# Mutating a minibinder against a Rhodococcus ABC transporter protein

The target was the ATP-binding component of a putative ABC transport protein from an unclassified Rhodococcus, or possibly one domain of it.

Target sequence: MLIARALMPEPKLLLLDEPSTGLDLAAREQLLTALDQVRRENPRLASVLVTHHIEEIPASTTHAILIRRGQVLAQGPIGEVLTSVRISECFEHGIEISAHHGRWAARALASV

Starting binder sequence: SPLGPRIAAIQFSPEMSEAQRDRFIDAVAEYVAALERAGRLSSSVFNGLESADDAIEELERRARRQ

A model of the two together, with the target as the first chain:
């Protein structure tokens, strides 16, 4: 009956800086799932999540920026930015990354 | 304070033009760089922003204030 009035015009900016800090694995995954749902339910929402950990990137993410010492190393569509080469350069360590079901994983390579 | 490298994971508003997306990316990069210099963390939800230009301008303002 009043369903049509629950959705108001509300373009918004959501900015989350390190939102998973201090969360255990289950709570972190619940947060990322909730963010994916917020993005689906609010298609006009612009949003940014800043993190140190590639595993904390939500599945709905389409673009990324790599930043090191206050400088942009790479930016663009997420599949062009999140590569083993670029991540290894950014973190100054040999890192292999992979994507599974829209989520990212990283493994350090042996440093010797 | 986390002064190491960071990843900014972005979803644009579908109403953003290519020029607005470029401005938004630049504003995000400047905001993250300012946080690194200040050694600060911040999380914000911005309600009442009615357009892509409003969202971009707010992020640019935040970057300058750090």
């Amino acid at each position: 009956m009043l369903i049509a009035r629950a959705l108001m015009p509300e373009p918004k900016l959501l900015l989350l800086d390190e939102p998973s800090t201090g969360l255990d694995l289950a709570a972190r995954e619940q947060l990322l799932t909730a963010l994916d749902q917020v993005r689906r339910e609010n298609p006009r929402l612009a949003s940014v999540l800043v993190t140190h950990h590639i595993e904390e990137i939500p599945a709905s993410t389409t673009h990324a920026i790599l930043i090191r010492r206050g400088q942009v190393l790479a930016q663009g569509p997420i599949g062009e930015v999140l590569t083993s080469v670029r991540i290894s350069e950014c973190f100054e360590h040999g890192i292999e990354i992979s994507a599974h079901h829209g989520r990212w994983a990283a493994r350090a390579l042996a440093s010797v | 304070s986390p002064l190491g490298p960071r990843i900014a994971a972005i979803q644009f508003s579908p109403e953003m033009s290519e020029a607005q997306r470029d401005r938004f990316i630049d504003a995000v990069a400047e905001y993250v760089a300012a946080l690194e210099r200040a050694g600060r963390l911040s999380s914000s939800v911005f309600n009442g922003l009615e357009s892509a230009d409003d969202a971009i301008e707010e992020l640019e303002r935040r970057a300058r204030r750090q």

Every structure and effect described here came from a computational prediction of the interface, and none was measured.

## Step 1: Ile10Val

Ile10Val left predicted binding essentially unchanged, so the starting design remained the running best. In the binder's first strand, Ile10 had rested against target Val48, His63 and Ile65. Valine, one carbon smaller, kept the latter two but lost Val48 and the hydrogen bonding to target Thr62. Those contacts appeared to be dispensable here.

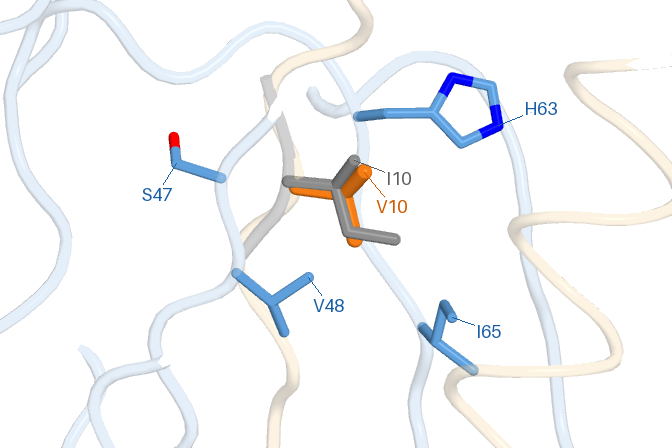
Ile10Val, with the old side chain in gray, the new one in orange, and target Ser47, Val48, His63 and Ile65 in blue. Throughout, dashed lines are the polar contacts of just the one model drawn; the discussion ignores those that don't recur across predictions.

## Step 2: Pro5Leu, Ile7Asn and Ala8Arg

Together, Pro5Leu, Ile7Asn and Ala8Arg ranked far worse and were dropped. Ile7, in the binder's first strand, had filled a hydrophobic patch formed by target Ile54, Ile57, Leu66 and Phe91. Polar asparagine kept only the backbone hydrogen bond to target Thr51. In the preceding loop, Leu5 held target Phe91 but lost Arg68 and Cys90, while binder Arg8 added contacts with target Val50, Ile65 and Ile67.

Vacating the patch and placing a charge among nonpolar residues were both plausible costs, but they could not be separated.

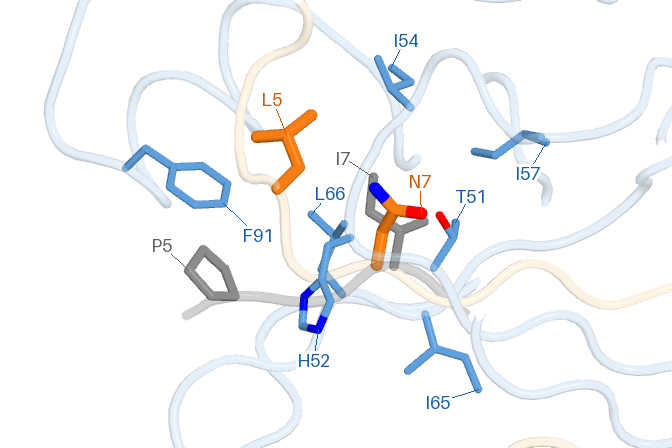
Ile7Asn and Pro5Leu, with target residues including Ile54, Ile57, Leu66 and Phe91.

## Step 3: Phe24Gln and Leu49Lys

The predicted effect of Phe24Gln with Leu49Lys was negative, and neither was kept. From the binder's first helix, Phe24 had reached target Leu13, Ala46 and Val48, whereas glutamine found no lasting partner. Binder loop position 49 only grazed the target before and after, which made the loss of the aromatic ring from a nonpolar surface the likelier cause.

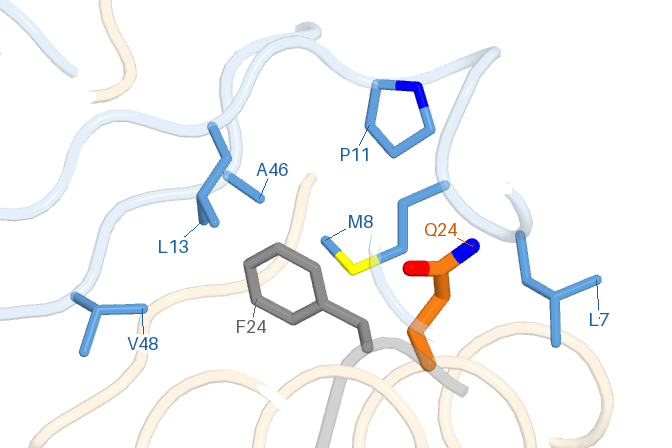
Phe24Gln, with target residues including Leu13, Ala46 and Val48.

## Step 4: Gln11Leu

Gln11Leu ranked about level with the running best and was not adopted. Leucine preserved this first-strand position's backbone hydrogen bond to target Ser47 and its contact with Arg39, and also reached target Thr62. The glutamine amide therefore seemed to contribute little that a similarly sized nonpolar group could not replace.

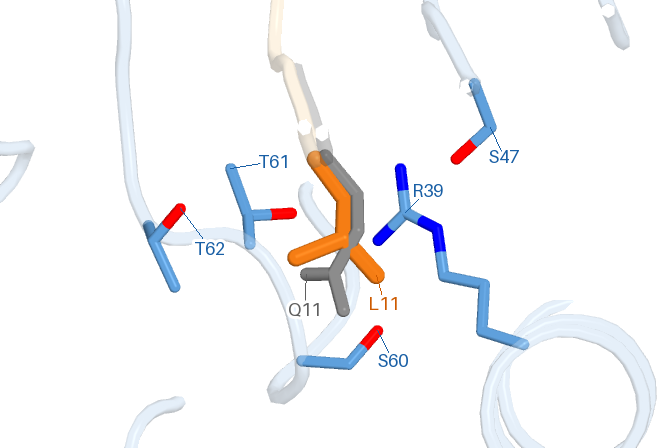
Gln11Leu beside target Arg39, Ser47, Ser60, Thr61 and Thr62.

## Step 5: Ile10Val and Phe46Leu

Pairing Ile10Val with Phe46Leu had a neutral predicted effect, and the running best stood. Binder Val10 behaved as in step 1. In the binder's second strand, Leu46 lost the ring's contact with target Leu15 but stayed against Leu13, and its backbone bonded to target Lys12 as well as Leu13. An aromatic side chain was apparently optional here.

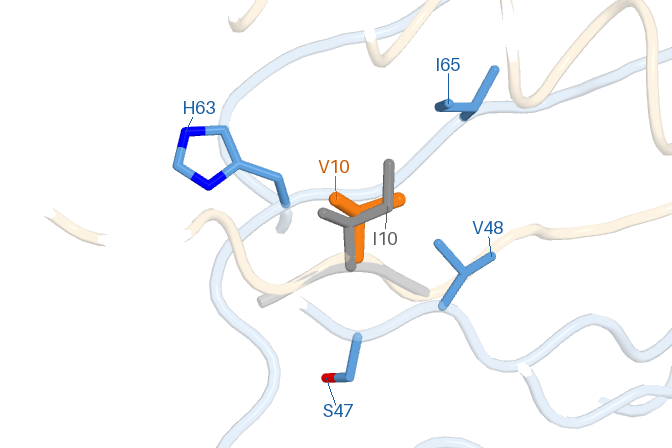
Ile10Val beside target Ser47, Val48, His63 and Ile65.

## Step 6: Ser44Phe

Ser44Phe improved predicted binding and became the running best. In the binder's second strand, serine had offered only backbone hydrogen bonding to target Leu15. Phenylalanine kept that pairing and laid its ring against target Leu13 and Leu15, although binder Phe46 lost its own contact with the latter.

As the only mutation, Ser44Phe could take the credit. The likely reason was that a large hydrophobic side chain covered leucines that a small polar one could not.

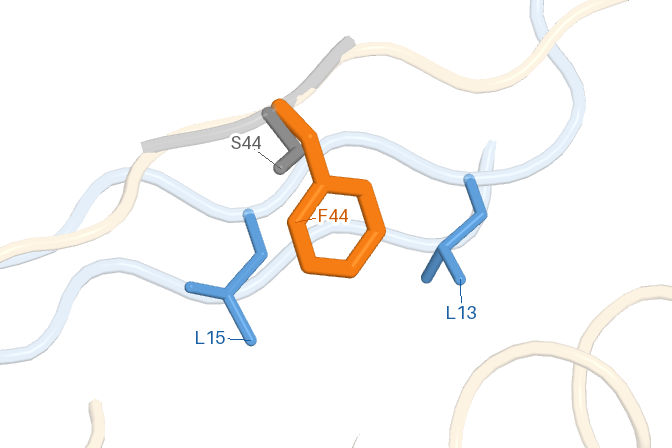
Ser44Phe beside target Leu13 and Leu15.

## Step 7: Ile10Leu

With Ile10Leu, predicted binding was about the same, so isoleucine stayed. Leucine touched the same target residues, Val48, His63 and Ile65, and preserved the backbone bonds to Thr62 and His63. Together with step 1, this suggested that the site accepted aliphatic side chains of several shapes.

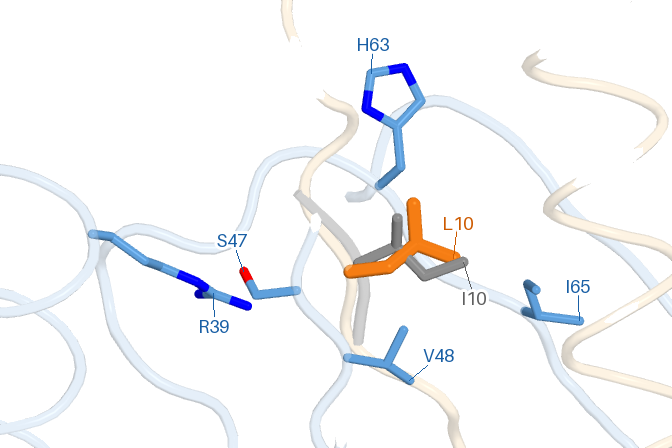
Ile10Leu, with target residues including Val48, His63 and Ile65.

## Step 8: Gln11Tyr and Ser43Val

Gln11Tyr and Ser43Val were expected to hurt substantially and were discarded. Binder Tyr11 made much the same contacts as the tolerated leucine, while losing the hydrogen bond that glutamine now made to target Arg39. In the loop before the binder's second strand, Ser43 had touched target Leu16 and hydrogen-bonded to the backbone of Asp17. Valine, lacking a hydroxyl, only brushed that stretch.

Losing the serine's interactions was a reasonable explanation, though the bulk of tyrosine could also have contributed.

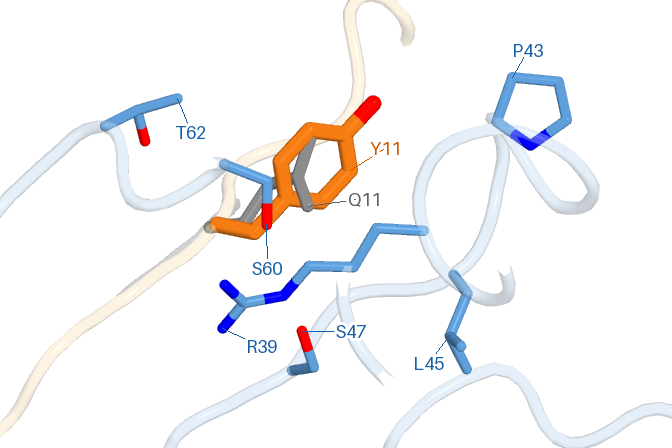
Gln11Tyr, with target residues including Arg39, Ser47 and Thr62.

## Step 9: Ile7Gln and Val45Ile

The design carrying Ile7Gln and Val45Ile ranked worse and was set aside. Binder Gln7 still met target Ile54 and Leu66 and gained a hydrogen bond to the Ile54 backbone, but it let go of Ile57 and Phe91. In the binder's second strand, Ile45 kept target Leu14 and added Ala6. As in step 2, a polar amide in the hydrophobic patch looked like the weak point.

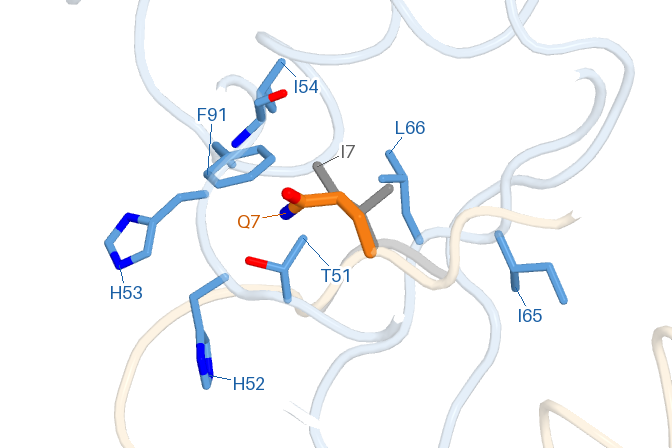
Ile7Gln, with target residues including Thr51, Ile54, Leu66 and Phe91.

## Step 10: Leu35Lys

Leu35Lys made no clear difference to predicted binding and was not retained. Leu35, in the binder's first helix, had made only glancing contact with target Asp17. Despite its opposite charge, lysine formed no salt bridge with that aspartate or any other persistent contact, consistent with a position at the margin of the interface.

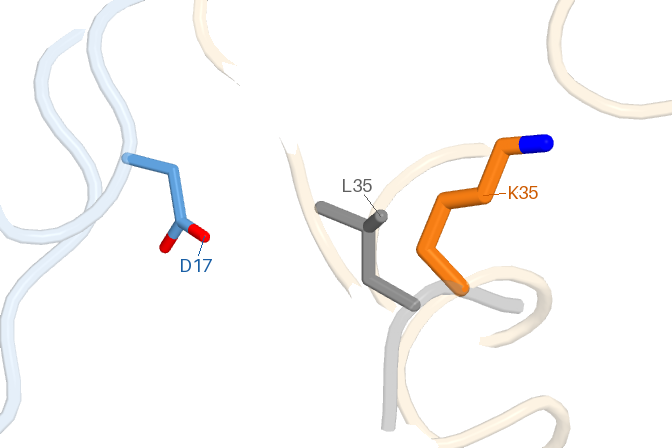
Leu35Lys beside target Asp17.

## Step 11: Ala9Phe and Ile25Leu

Ala9Phe and Ile25Leu were expected to help, and both entered the running best. In the binder's first strand, Ala9 had touched target Ile57 and Thr61. Phenylalanine extended that footprint to target Leu49, Thr51, Glu56, Pro58 and Leu82, although binder Ile7 lost touch with target Ile57.

In the binder's first helix, Leu25 kept target Ile65 and Gln75 and added His63, while neighboring binder Asp26 gained a hydrogen bond to target Gln75. Broader packing by the strand, the helix or both could have explained the gain.

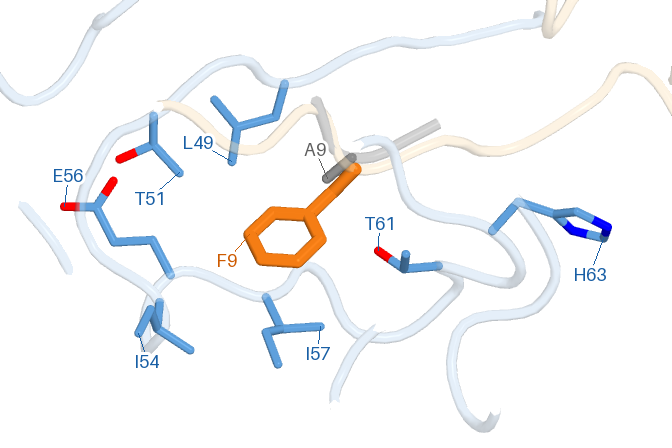
Ala9Phe, with target residues including Leu49, Thr51, Glu56, Ile57 and Thr61.

## Step 12: Phe9Ala, Ile10Val and Glu36Leu

The predicted effect of Phe9Ala, Ile10Val and Glu36Leu was positive, and all were carried forward. Binder position 9 returned to its small footprint, and Ile7 regained target Ile57. Binder Val10 again gave up target Val48.

In the binder's first helix, Glu36 had touched target Arg69 and hydrogen-bonded to the Gly70 backbone. Leucine instead settled against target Ile67, a natural nonpolar partner. That exchange may have helped, particularly as Ile10Val had been neutral earlier, but it was never tested alone. The ring at binder position 9 was evidently not essential.

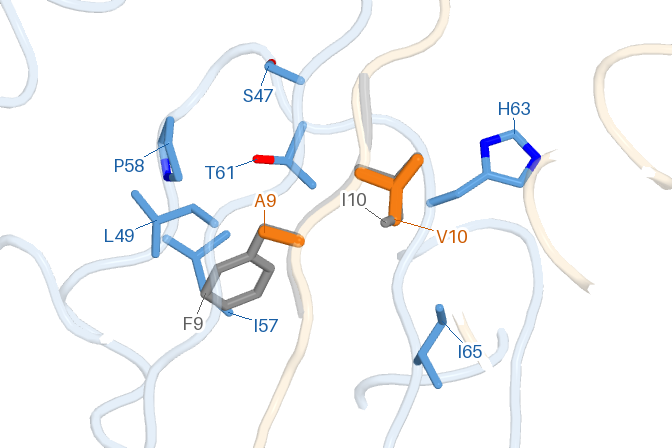
Phe9Ala and Ile10Val, with target residues including Leu49, Ile57, Thr61, His63 and Ile65.

## Step 13: Leu49Phe

Leu49Phe ranked about the same, leaving the running best in place. This binder loop leucine had come to lie against target Lys12, whereas phenylalanine merely skimmed target Glu10 and Pro11. The ring found no snug site, and the lost contact seemed to matter little.

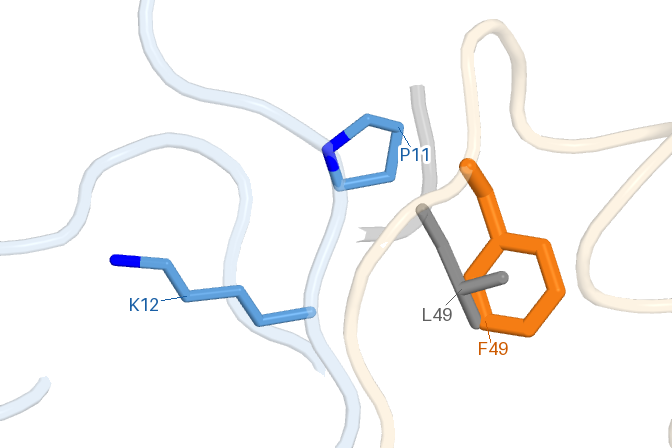
Leu49Phe beside target Pro11 and Lys12.

## Step 14: Ser43Arg and Phe44Val

Ser43Arg with Phe44Val reduced predicted binding, and the pair was dropped. Binder Arg43 stayed against target Leu16 but lost serine's hydrogen bond to the Asp17 backbone. Binder Val44 kept its backbone pairing with target Leu15 but lost the side-chain contact. Either loss could have mattered: the first echoed step 8, and the second removed packing gained in step 6.

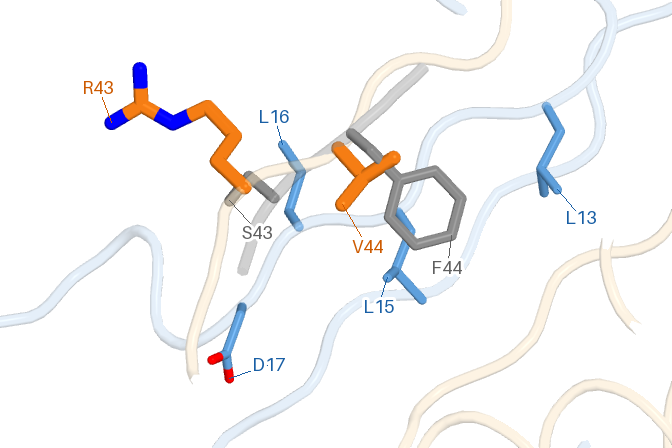
Ser43Arg and Phe44Val beside target Leu13, Leu15, Leu16 and Asp17.

## Step 15: Arg6Lys

Arg6Lys was expected neither to help nor to hurt, and arginine stayed. At the start of the binder's first strand, lysine reproduced the salt bridge to target Glu18, the contact with Val50 and the backbone bond to Ile67. Either long, positively charged side chain seemed able to fill this role.

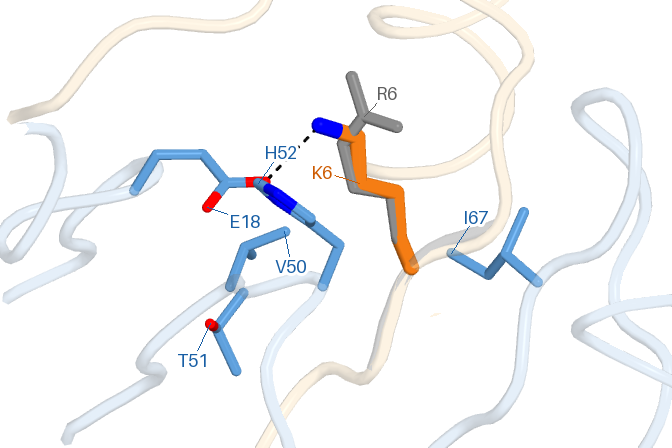
Arg6Lys, with target residues including Glu18, Val50 and Ile67.

## Step 16: Ser13Lys and Ala29Arg

Ser13Lys and Ala29Arg had a strongly negative predicted effect and were rejected. In the loop after the binder's first strand, Lys13 kept the hydrogen bond to the target Arg44 backbone and added contact with Ala46. In the binder's first helix, Arg29 kept target Val72 but lost Ile65. Nearby, binder Leu25 parted from target His63, and binder Asp26 from target Gln75.

A bulky, charged arginine may have disturbed the helix where alanine had fitted closely, though the contacts did not fully explain so large a drop.

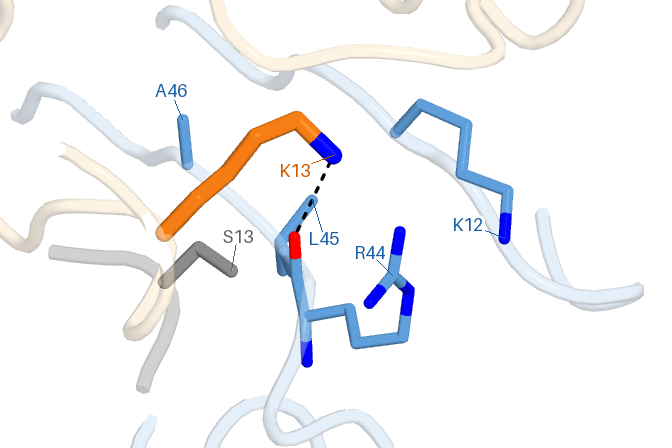
Ser13Lys beside target Lys12, Arg44, Leu45 and Ala46.

## Step 17: Phe24Asp and Phe44Ile

With Phe24Asp and Phe44Ile, predicted binding was reduced, so both phenylalanines stayed. Binder Asp24, short and charged, lost hold of target Leu13, Ala46 and Val48, much as glutamine had. Binder Ile44 lost the backbone bond to target Leu15 and made only faint contact with Leu14 and Leu15. Poorer coverage of this hydrophobic surface was the probable cost, with each mutation's share unknown.

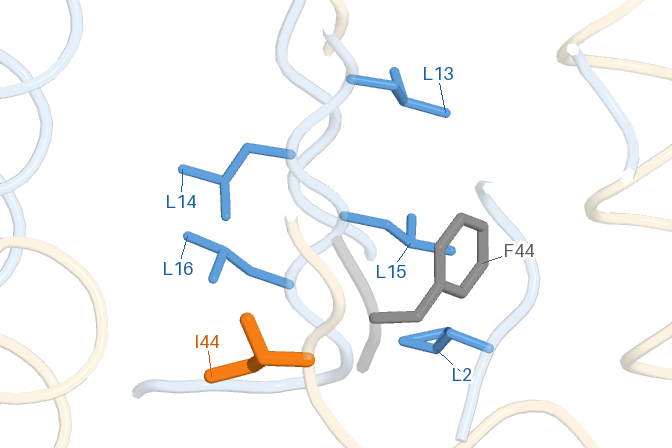
Phe44Ile, with target residues including Leu13, Leu14 and Leu15.

## Step 18: Ala8Asn, Phe12His and Phe24Trp

The combination of Ala8Asn, Phe12His and Phe24Trp ranked worse and was not kept. In the binder's first strand, Asn8 added contact with target Val50 and a further hydrogen bond to the Ile65 backbone. Binder loop residue 12 switched from target His63 to Thr62, while binder Trp24 retained phenylalanine's partners. These contacts offered no clear explanation, though burying a polar asparagine among nonpolar residues may have been costly.

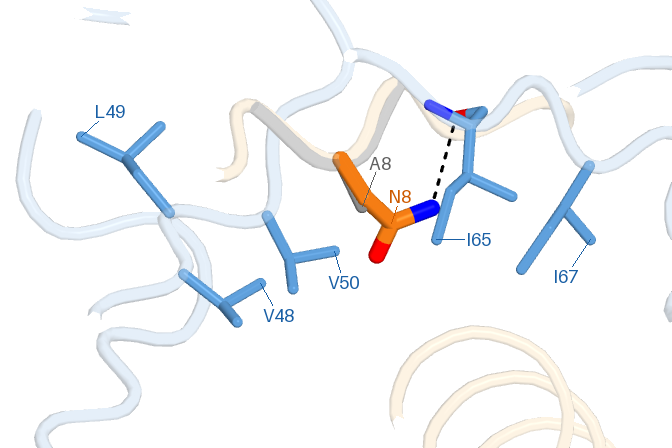
Ala8Asn beside target Val48, Leu49, Val50, Ile65 and Ile67.

## The final design

The overall best design came from step 12. It carried Ile10Val, Ile25Leu, Glu36Leu and Ser44Phe, ranked far better than the start, and had a confidently predicted interface.

Final binder sequence: SPLGPRIAAVQFSPEMSEAQRDRFLDAVAEYVAALLRAGRLSSFVFNGLESADDAIEELERRARRQ

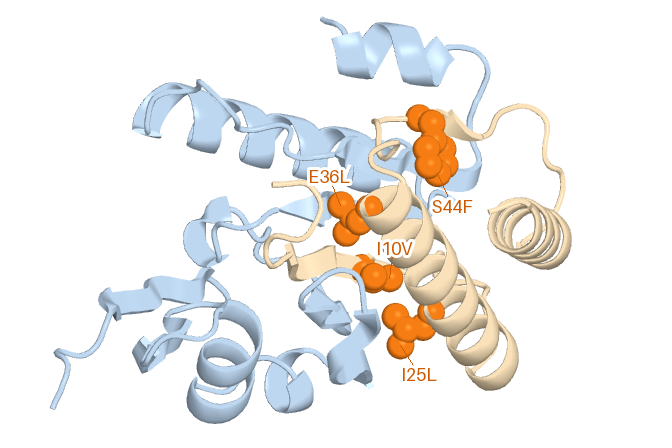
The final complex, with the target in pale blue, the binder in pale orange, and side chains that differ from the start as orange spheres.

## What this target wants from a binder

The predictions favored backbone pairing reinforced by hydrophobic side chains. Binder residues 6 to 11 paired with the target strands around Leu49 and Ile65, while binder residues 44 and 46 paired with the target strand containing Leu13 and Leu15.

The clearest preference was for phenylalanine at binder position 44, against target Leu15. Evidence from combined mutations also favored isoleucine at 7 for the patch around target Ile54 and Phe91, phenylalanine at 24 for target Leu13, Ala46 and Val48, and a hydrogen-bonding serine at 43. Leucines at binder positions 25 and 36 belonged to improved designs, though neither was isolated.

Other binder positions were more permissive: 6 accepted arginine or lysine, 10 accepted isoleucine, leucine or valine, and 11 and 46 tolerated leucine. The substitutions tested alone at peripheral positions 35 and 49 changed little.

With the caution that these mutations came in groups, the predictions argued against polar residues at binder positions 7 and 24, valine or isoleucine at 44, removing the hydroxyl at 43, and larger polar or charged side chains in place of the closely fitted alanines at 8 and 29.